Biochemist: The target is an animal fumarylacetoacetase, possibly just one domain of it: MSFISIPKNCHFSYQNLPYGIFCSPNNLKPRPGVAIGNHVLDLSVIKHLFQGPLMKNVQDVFSEETLNRFMSLGKDCWHEARKTLKSLLSADNPILRDDVTLRSKAFVPLDTVTMHLPAKLVYK

The starting antibody Fv, with each chain numbered sequentially, is: VH: QVQLQQSGPELEKPGASVKISCKASGYDLDDAIINWVKQSHGKSLEWIGLIVLFLSLTSYNQKFRGKATLTVDKSSSTAYMDLLSLTSEDSAVYFCARINYDKRRDHYWGSGTPVTVSS VL: DIELTQSPAIMSASPGEKVTMTCSASSSVNYVHWYQQKSGTSPKRWIYDTSNLDSGVPGRFSGSGSGNSYSLTISSVEAEDDATYYCQQIFSSPKTFGSGTKVEIK

Structure prediction before any mutation:
């Protein structure tokens, strides 16, 4: 269960977390995000929280304008990044949930952005 | 069944420090969040804080900042809590509790570590 | 901090009786967890997300509530239900526990 509210019939569930590239009205730089509920989680804002052993030294993939370098890191990195996101979005984890300033910067309403979901990662 | 092994009872003097360990036997703890809880003299339970094991990220109850420090040794899958500058008010049983952030039904407690601070 | 007030603090019941205990939050939370603790042992999570029974919990237990008012009910108590029950909120940091309801079975 996530602390983010998921509307009925929404494809962007806590179990899905599709990656994409988005721009927002307040920041036109294309950047990586994940869709959850009615929001995009801006990965460039929270990249410093990717502290697992594989991702901690390559967090800058989330500052790029494409997902190309992230995709090239391979399945082990994708699995760790997904575990990090699942942990940070969990209702049991106050680290992102209760950081009011970070949360307000990181979550952008989906209906205000232009987003492309070019990559579908296979988790296995 | 997964079970959390905690270090044994501690008897200390005021001003001392203790380090309590919490180790899971069994499989990989990468999905684990370890919570720490204090229970004084049959009183209610107080949440001290937590650590997300694979990230080593922590969150503390402000009441315990400066009193408790949470760490992890990933190579041994052991979480630790250091209690500093002990007073008689720190006498309690200290529990670790593991939750899985992805599987809501996975919830396990350690057996508890009694700490007694003598005057 | 969100304070959880449990009532009653202590209750006695005979086997077969229905008992209900309450948990009142100082501000609205989305759900609570319930823990059972027997004397000399660790707490066990008993009910999660207000109403879901944890693994191995007898069907005589139920939980309900919303907002700032929650309850745990035992439809027909048994001797093994002799314990202290705690509610917990995780909605806001710090996570907090209620004061507990001690259930004594004669």
């Amino acid at each position: 269960m996530s602390f983010i509210s998921i509307p009925k019939n929404c494809h962007f569930s806590y179990q899905n977390l599709p990656y994409g590239i988005f721009c927002s009205p307040n920041n036109l730089k294309p950047r990586p995000g994940v869709a959850i509920g009615n929001h995009v989680l801006d990965l460039s804002v929270i990249k410093h929280l990717f502290q697992g052993p594989l991702m901690k030294n390559v967090q800058d993939v989330f500052s790029e304008e494409t997902l190309n370098r992230f995709m090239s890191l391979g399945k082990d990195c994708w699995h760790e990044a997904r575990k990090t996101l699942k942990s940070l979005l969990s209702a049991d984890n106050p680290i992102l949930r209760d950081d009011v300033t970070l949360r307000s910067k990181a979550f952008v309403p989906l209906d205000t952005v232009t987003m492309h979901l070019p990559a579908k990662l296979v988790y296995k | 069944q997964v079970q959390l092994q905690q270090s044994g009872p501690e008897l200390e003097k005021p001003g001392a420090s203790v380090k309590i360990s919490c180790k899971a036997s069994g499989y990989d703890l990468d999905d684990a969040i370890i919570n720490w809880v204090k229970q004084s003299h049959g009183k209610s339970l107080e949440w001290i804080g937590l650590i997300v094991l694979f990230l080593s990220l922590t969150s503390y109850n402000q009441k315990f900042r400066g009193k408790a420090t949470l760490t992890v040794d990933k190579s041994s899958s052991t979480a630790y809590m250091d209690l500093l500058s002990l007073t008689s008010e720190d006498s309690a049983v200290y529990f670790c509790a593991r939750i899985n952030y992805d599987k809501r039904r996975d919830h396990y407690w350690g057996s508890g570590t009694p700490v007694t601070v003598s005057s | 901090d969100i304070e959880l007030t449990q009532s009653p603090a202590i209750m006695s019941a005979s086997p077969g009786e229905k008992v209900t205990m309450t948990c009142s939050a100082s501000s609205s939370v989305n759900y609570v967890h319930w823990y059972q603790q027997k004397s000399g042992t660790s707490p066990k999570r008993w009910i999660y997300d207000t109403s879901n029974l944890d693994s191995g919990v007898p069907g005589r237990f139920s939980g309900s509530g919303s907002g700032n008012s929650y309850s745990l009910t035992i439809s027909s108590v048994e001797a093994e239900d002799d314990a202290t029950y705690y509610c917990q909120q995780i909605f806001s940091s710090p996570k907090t526990f209620g004061s507990g309801t001690k259930v004594e079975i004669k």

Structural biologist: All structures and binding outcomes here are computed predictions, not measurements.

Biochemist: What does light Y31F do in CDR-L1?

Structural biologist: Predicted affinity increases, making this the current lead. Both rings rest against target M1, and removing the hydroxyl may suit that greasy side chain. Heavy Y101 also trades a hydrogen bond to the backbone of target K83 for packing against that residue.

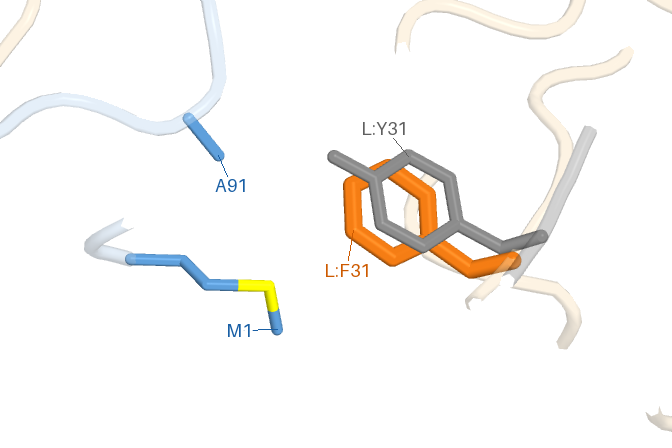
Light Y31F beside target M1 and A91, with the old side chain gray, the new one orange and target residues blue. These views use one predicted model apiece and draw its polar contacts as dashes; the text goes by what most predictions agree on, which may be fewer bonds.

Biochemist: And heavy V52N and D102W with light K95H?

Structural biologist: Predicted affinity decreases sharply. In the current lead, heavy V52 only grazes the target, heavy D102 forms a salt bridge with target K86, and light K95 hydrogen-bonds to the backbone of target D92. Tryptophan cannot make that bridge, but the variant has no reliable pose, so the cause is uncertain.

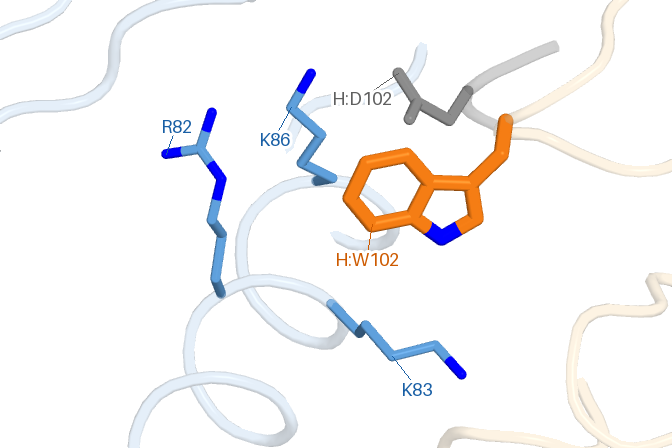
Heavy D102W with target R82, K83 and K86.

Biochemist: What about heavy Y101R, in CDR-H3?

Structural biologist: It is predicted to bind far more weakly. The tyrosine lies against target K83, K86 and S87 and makes a backbone hydrogen bond to Y14. Arginine keeps none of this, forming a backbone bond to target D92 instead, and the salt bridges of heavy D102 and R104 disappear. A positive charge probably fits poorly beside two lysines.

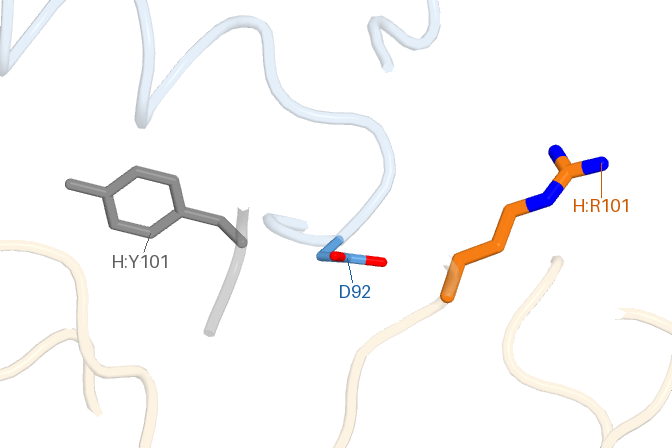
Heavy Y101R with target D92, the old binder laid onto the new pose.

Biochemist: How do heavy L55I, T58V and R104F fare together?

Structural biologist: The predicted effect is strongly negative. Heavy L55 normally contacts target Q51 and T84, heavy T58 skims I95, and heavy R104 pairs with D92. Losing that charge pair is a plausible cause, though with three edits and no trustworthy pose it remains a guess.

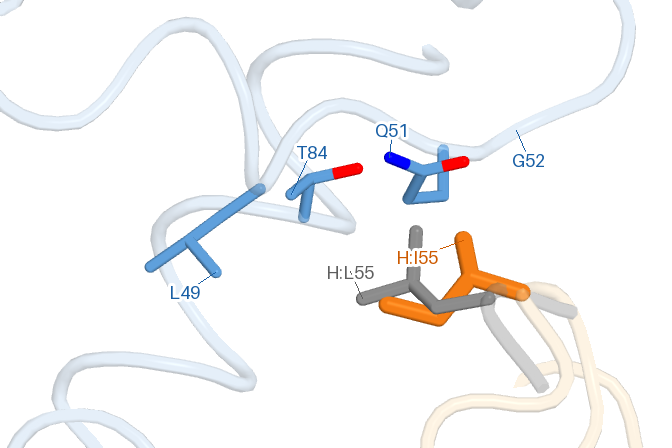
Heavy L55I with target L49, Q51, G52 and T84.

Biochemist: Suppose heavy L55N comes with light F91D?

Structural biologist: That variant is predicted to bind more tightly and becomes the current lead. Heavy N55, in CDR-H2, stays against target Q51 but leaves T84. Light D91, in CDR-L3, keeps the backbone hydrogen bond to target R97. New packing appears between heavy D30 and target K83, heavy L57 and Q51, and light S93 and D98. An amide beside glutamine and an acid near arginine both make chemical sense, but their contributions cannot be separated.

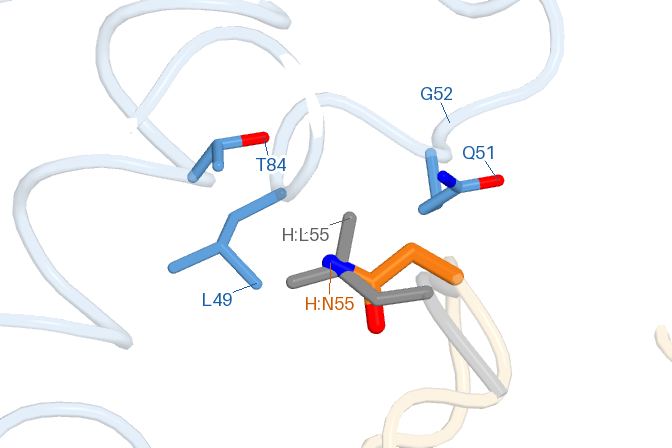
Heavy L55N with target L49, Q51, G52 and T84.

Biochemist: What happens with heavy Y101L?

Structural biologist: Predicted affinity falls steeply. Leucine retains only target S87, giving up K83, K86 and the backbone bond to Y14. Hydrophobicity alone seems insufficient, and a flat ring probably covers the lysines' long carbon stems better.

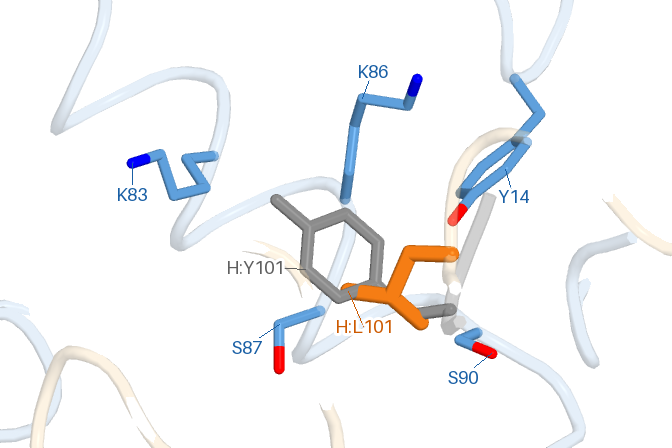
Heavy Y101L with target Y14, K83, K86, S87 and S90.

Biochemist: And heavy F54Y, N55R and Y101T?

Structural biologist: Binding is predicted to be much weaker. The current lead sets heavy F54 against target G52, K83 and T84, and heavy N55 against Q51. No dependable pose shows what replaces those contacts. Losing the ring at heavy 101 again is suspicious, although the other edits may contribute.

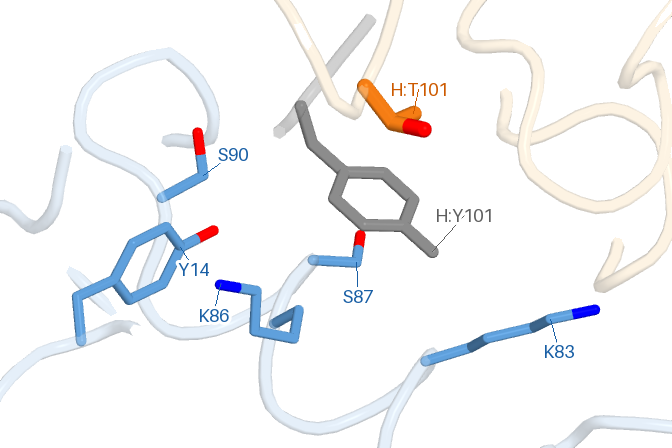
Heavy Y101T with target Y14, K83, K86, S87 and S90, the variant laid onto the earlier design's pose.

Biochemist: What does heavy R104Y do in CDR-H3?

Structural biologist: It causes a large decrease in predicted affinity. Tyrosine still touches target M1, and it both packs against and hydrogen-bonds to D92, but the salt bridge is gone. A neutral hydrogen bond apparently cannot replace the charge pair.

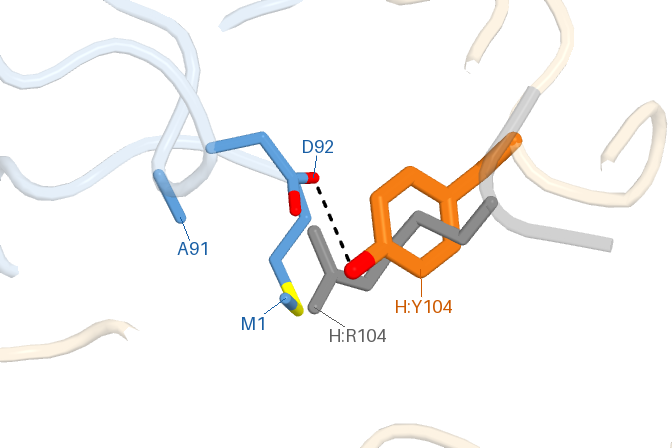
Heavy R104Y with target M1, A91 and D92.

Biochemist: How about heavy L57V, in CDR-H2?

Structural biologist: The predicted effect is markedly negative. Valine keeps target Q51 but exchanges L49 for I95, while heavy N55 loses its contact with Q51. Leucine's longer reach may help seat the loop, though these shifts hardly explain so large a drop.

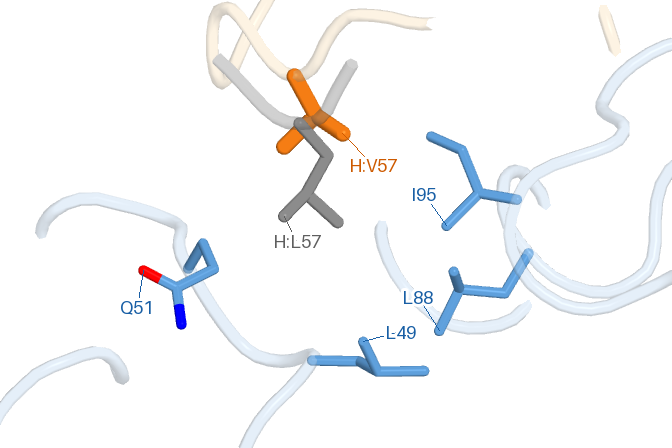
Heavy L57V with target L49, Q51, L88 and I95.

Biochemist: And heavy D102G?

Structural biologist: It is predicted to bind much more weakly. Aspartate supplies a salt bridge to target K86 and a hydrogen bond to Q15, whereas glycine merely brushes M1 and Y14. Heavy Y101 also loses its bond to target Y14. The missing charge probably matters, and glycine may loosen the loop too.

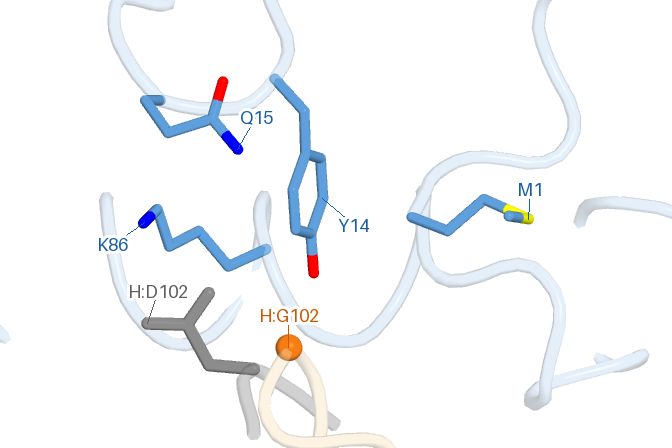
Heavy D102G with target M1, Y14, Q15 and K86.

Biochemist: What comes of heavy I33P with S59N?

Structural biologist: Predicted affinity drops a long way. Beforehand, heavy I33 in CDR-H1 sits against target N93, and heavy S59 in CDR-H2 lightly touches P94 and I95. Proline could distort the backbone, but the pose is too uncertain to blame either edit.

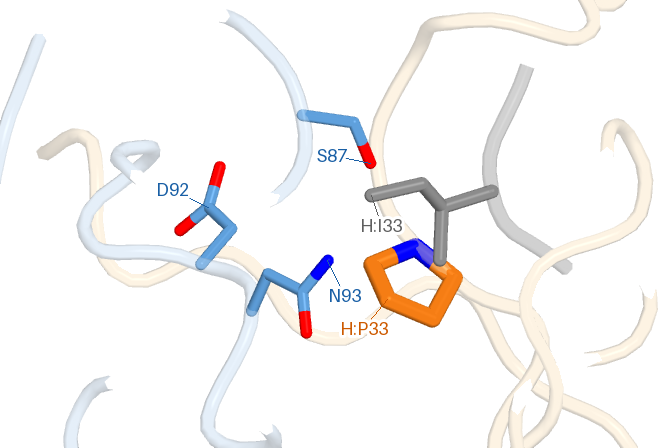
Heavy I33P with target S87, D92 and N93.

Biochemist: And heavy I33F, Y101F and D102E together?

Structural biologist: The predicted effect is positive, and all three carry forward in the current lead. Heavy F33 extends beyond target N93 to S87, S90 and D92. Heavy F101 preserves the tyrosine's contacts, suggesting the hydroxyl is dispensable. Heavy E102 gives up target Q15 but keeps the K86 salt bridge and packs along that lysine. Heavy W47 and S59 take over target P94 from heavy L50. Broader coverage with the ring and charge preserved may explain the gain, but no edit is isolated.

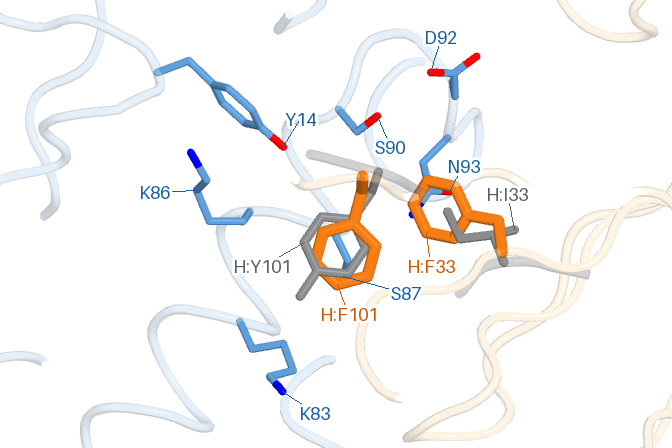
Heavy Y101F and I33F with target Y14, K83, K86, S87, S90, D92 and N93.

Biochemist: What about heavy S59R and F101L with light K95Y?

Structural biologist: This variant is predicted to bind far more weakly. The edits alter heavy S59 at target P94, the ring over K83, K86 and S87, and light K95 at the D92 backbone. No credible pose emerges. Leucine at heavy 101 is already costly alone, so it is a likely contributor.

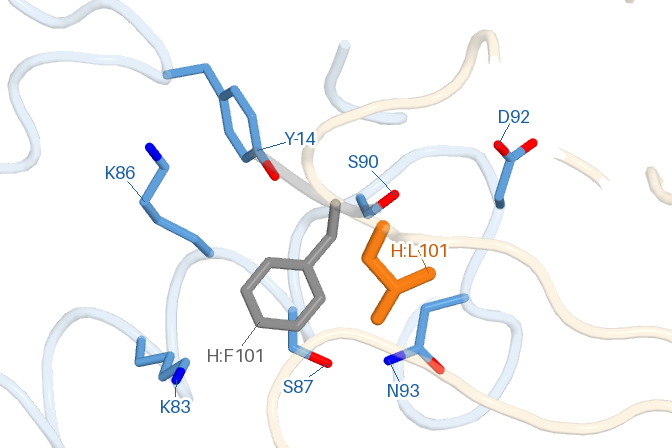
Heavy F101L with target Y14, K83, K86, S87, S90, D92 and N93.

Biochemist: How does light S93L fare in CDR-L3?

Structural biologist: Predicted affinity is essentially unchanged, so the current lead stays. Leucine keeps the packing and backbone hydrogen bond with target D98 and adds contact with P94. A backbone bond needs no particular side chain, which may explain the tolerance.

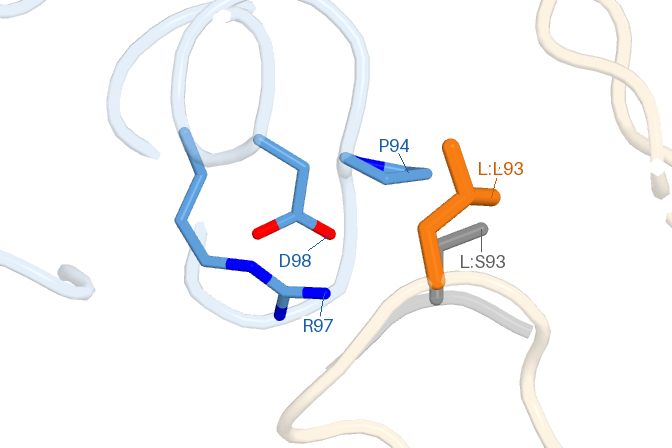
Light S93L with target P94, R97 and D98.

Biochemist: And heavy F33T and N55L with light K95F?

Structural biologist: The predicted effect is neutral, and the edits are not kept. Heavy T33 has no stable target contact, heavy L55 regains target T84 alongside Q51, and light F95 swaps the D92 backbone bond for packing on P94. Gains may offset losses, or the ring at heavy 33 may matter less than its contacts suggest.

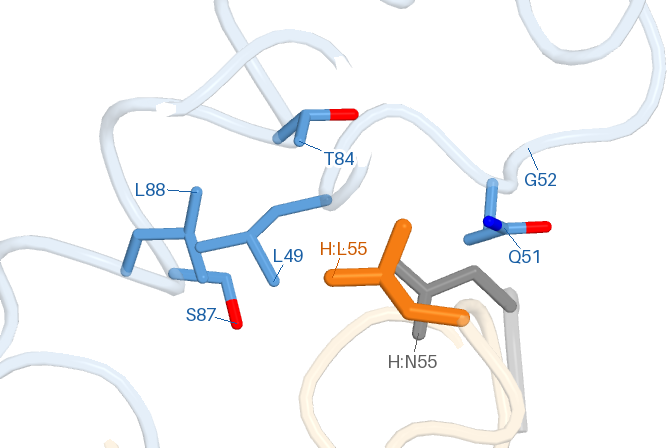
Heavy N55L with target L49, Q51, G52, T84, S87 and L88.

Biochemist: What does heavy D31H do in CDR-H1?

Structural biologist: Predicted binding stays about level, and the current lead stands. Aspartate scarcely reaches target K83, while histidine packs against it. That extra contact may simply offset the loss of a negative charge near the lysine.

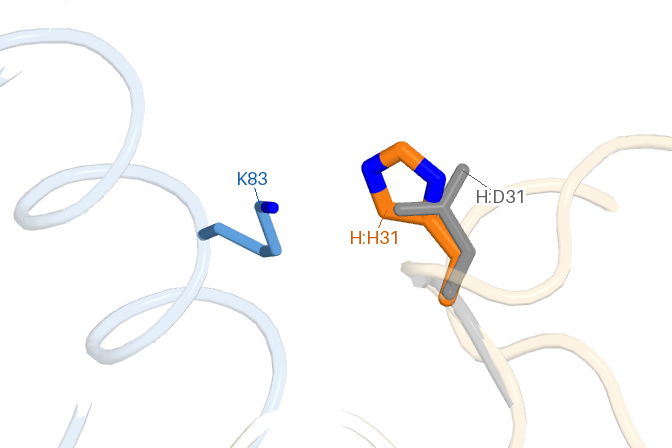
Heavy D31H with target K83.

Biochemist: Which design is best overall?

Structural biologist: The one carrying light Y31F and F91D with heavy I33F, L55N, Y101F and D102E. It is predicted to bind far more tightly than the start, with a confidently modelled interface: VH: QVQLQQSGPELEKPGASVKISCKASGYDLDDAFINWVKQSHGKSLEWIGLIVLFNSLTSYNQKFRGKATLTVDKSSSTAYMDLLSLTSEDSAVYFCARINFEKRRDHYWGSGTPVTVSS VL: DIELTQSPAIMSASPGEKVTMTCSASSSVNFVHWYQQKSGTSPKRWIYDTSNLDSGVPGRFSGSGSGNSYSLTISSVEAEDDATYYCQQIDSSPKTFGSGTKVEIK

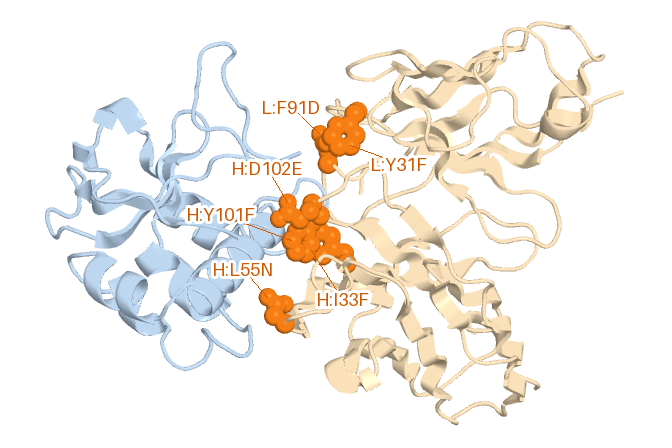
The whole final complex, with the target pale blue, the binder pale orange and side chains that differ from the start as orange spheres.

Biochemist: So what does this target want from a binder?

Structural biologist: The predictions favor an aromatic ring at heavy 101 against the target helix bearing K83, K86 and S87, an acid at heavy 102 for K86, and arginine at heavy 104 for D92. They also favor leucine over valine at heavy 57 near target Q51, and phenylalanine over tyrosine at light 31 against M1.

Heavy D30 pairs with target K83, heavy F54 covers G52, K83 and T84, and light 90, 91 and 93 make backbone bonds to R97 and D98, although none is shown individually to be essential. Heavy 31 and light 93 tolerate the substitutions tried, and heavy 33 and 55 allow alternatives in combination. The predictions argue against removing the ring at heavy 101, neutralizing heavy 102 or 104, or shortening heavy 57, even when new contacts appear elsewhere.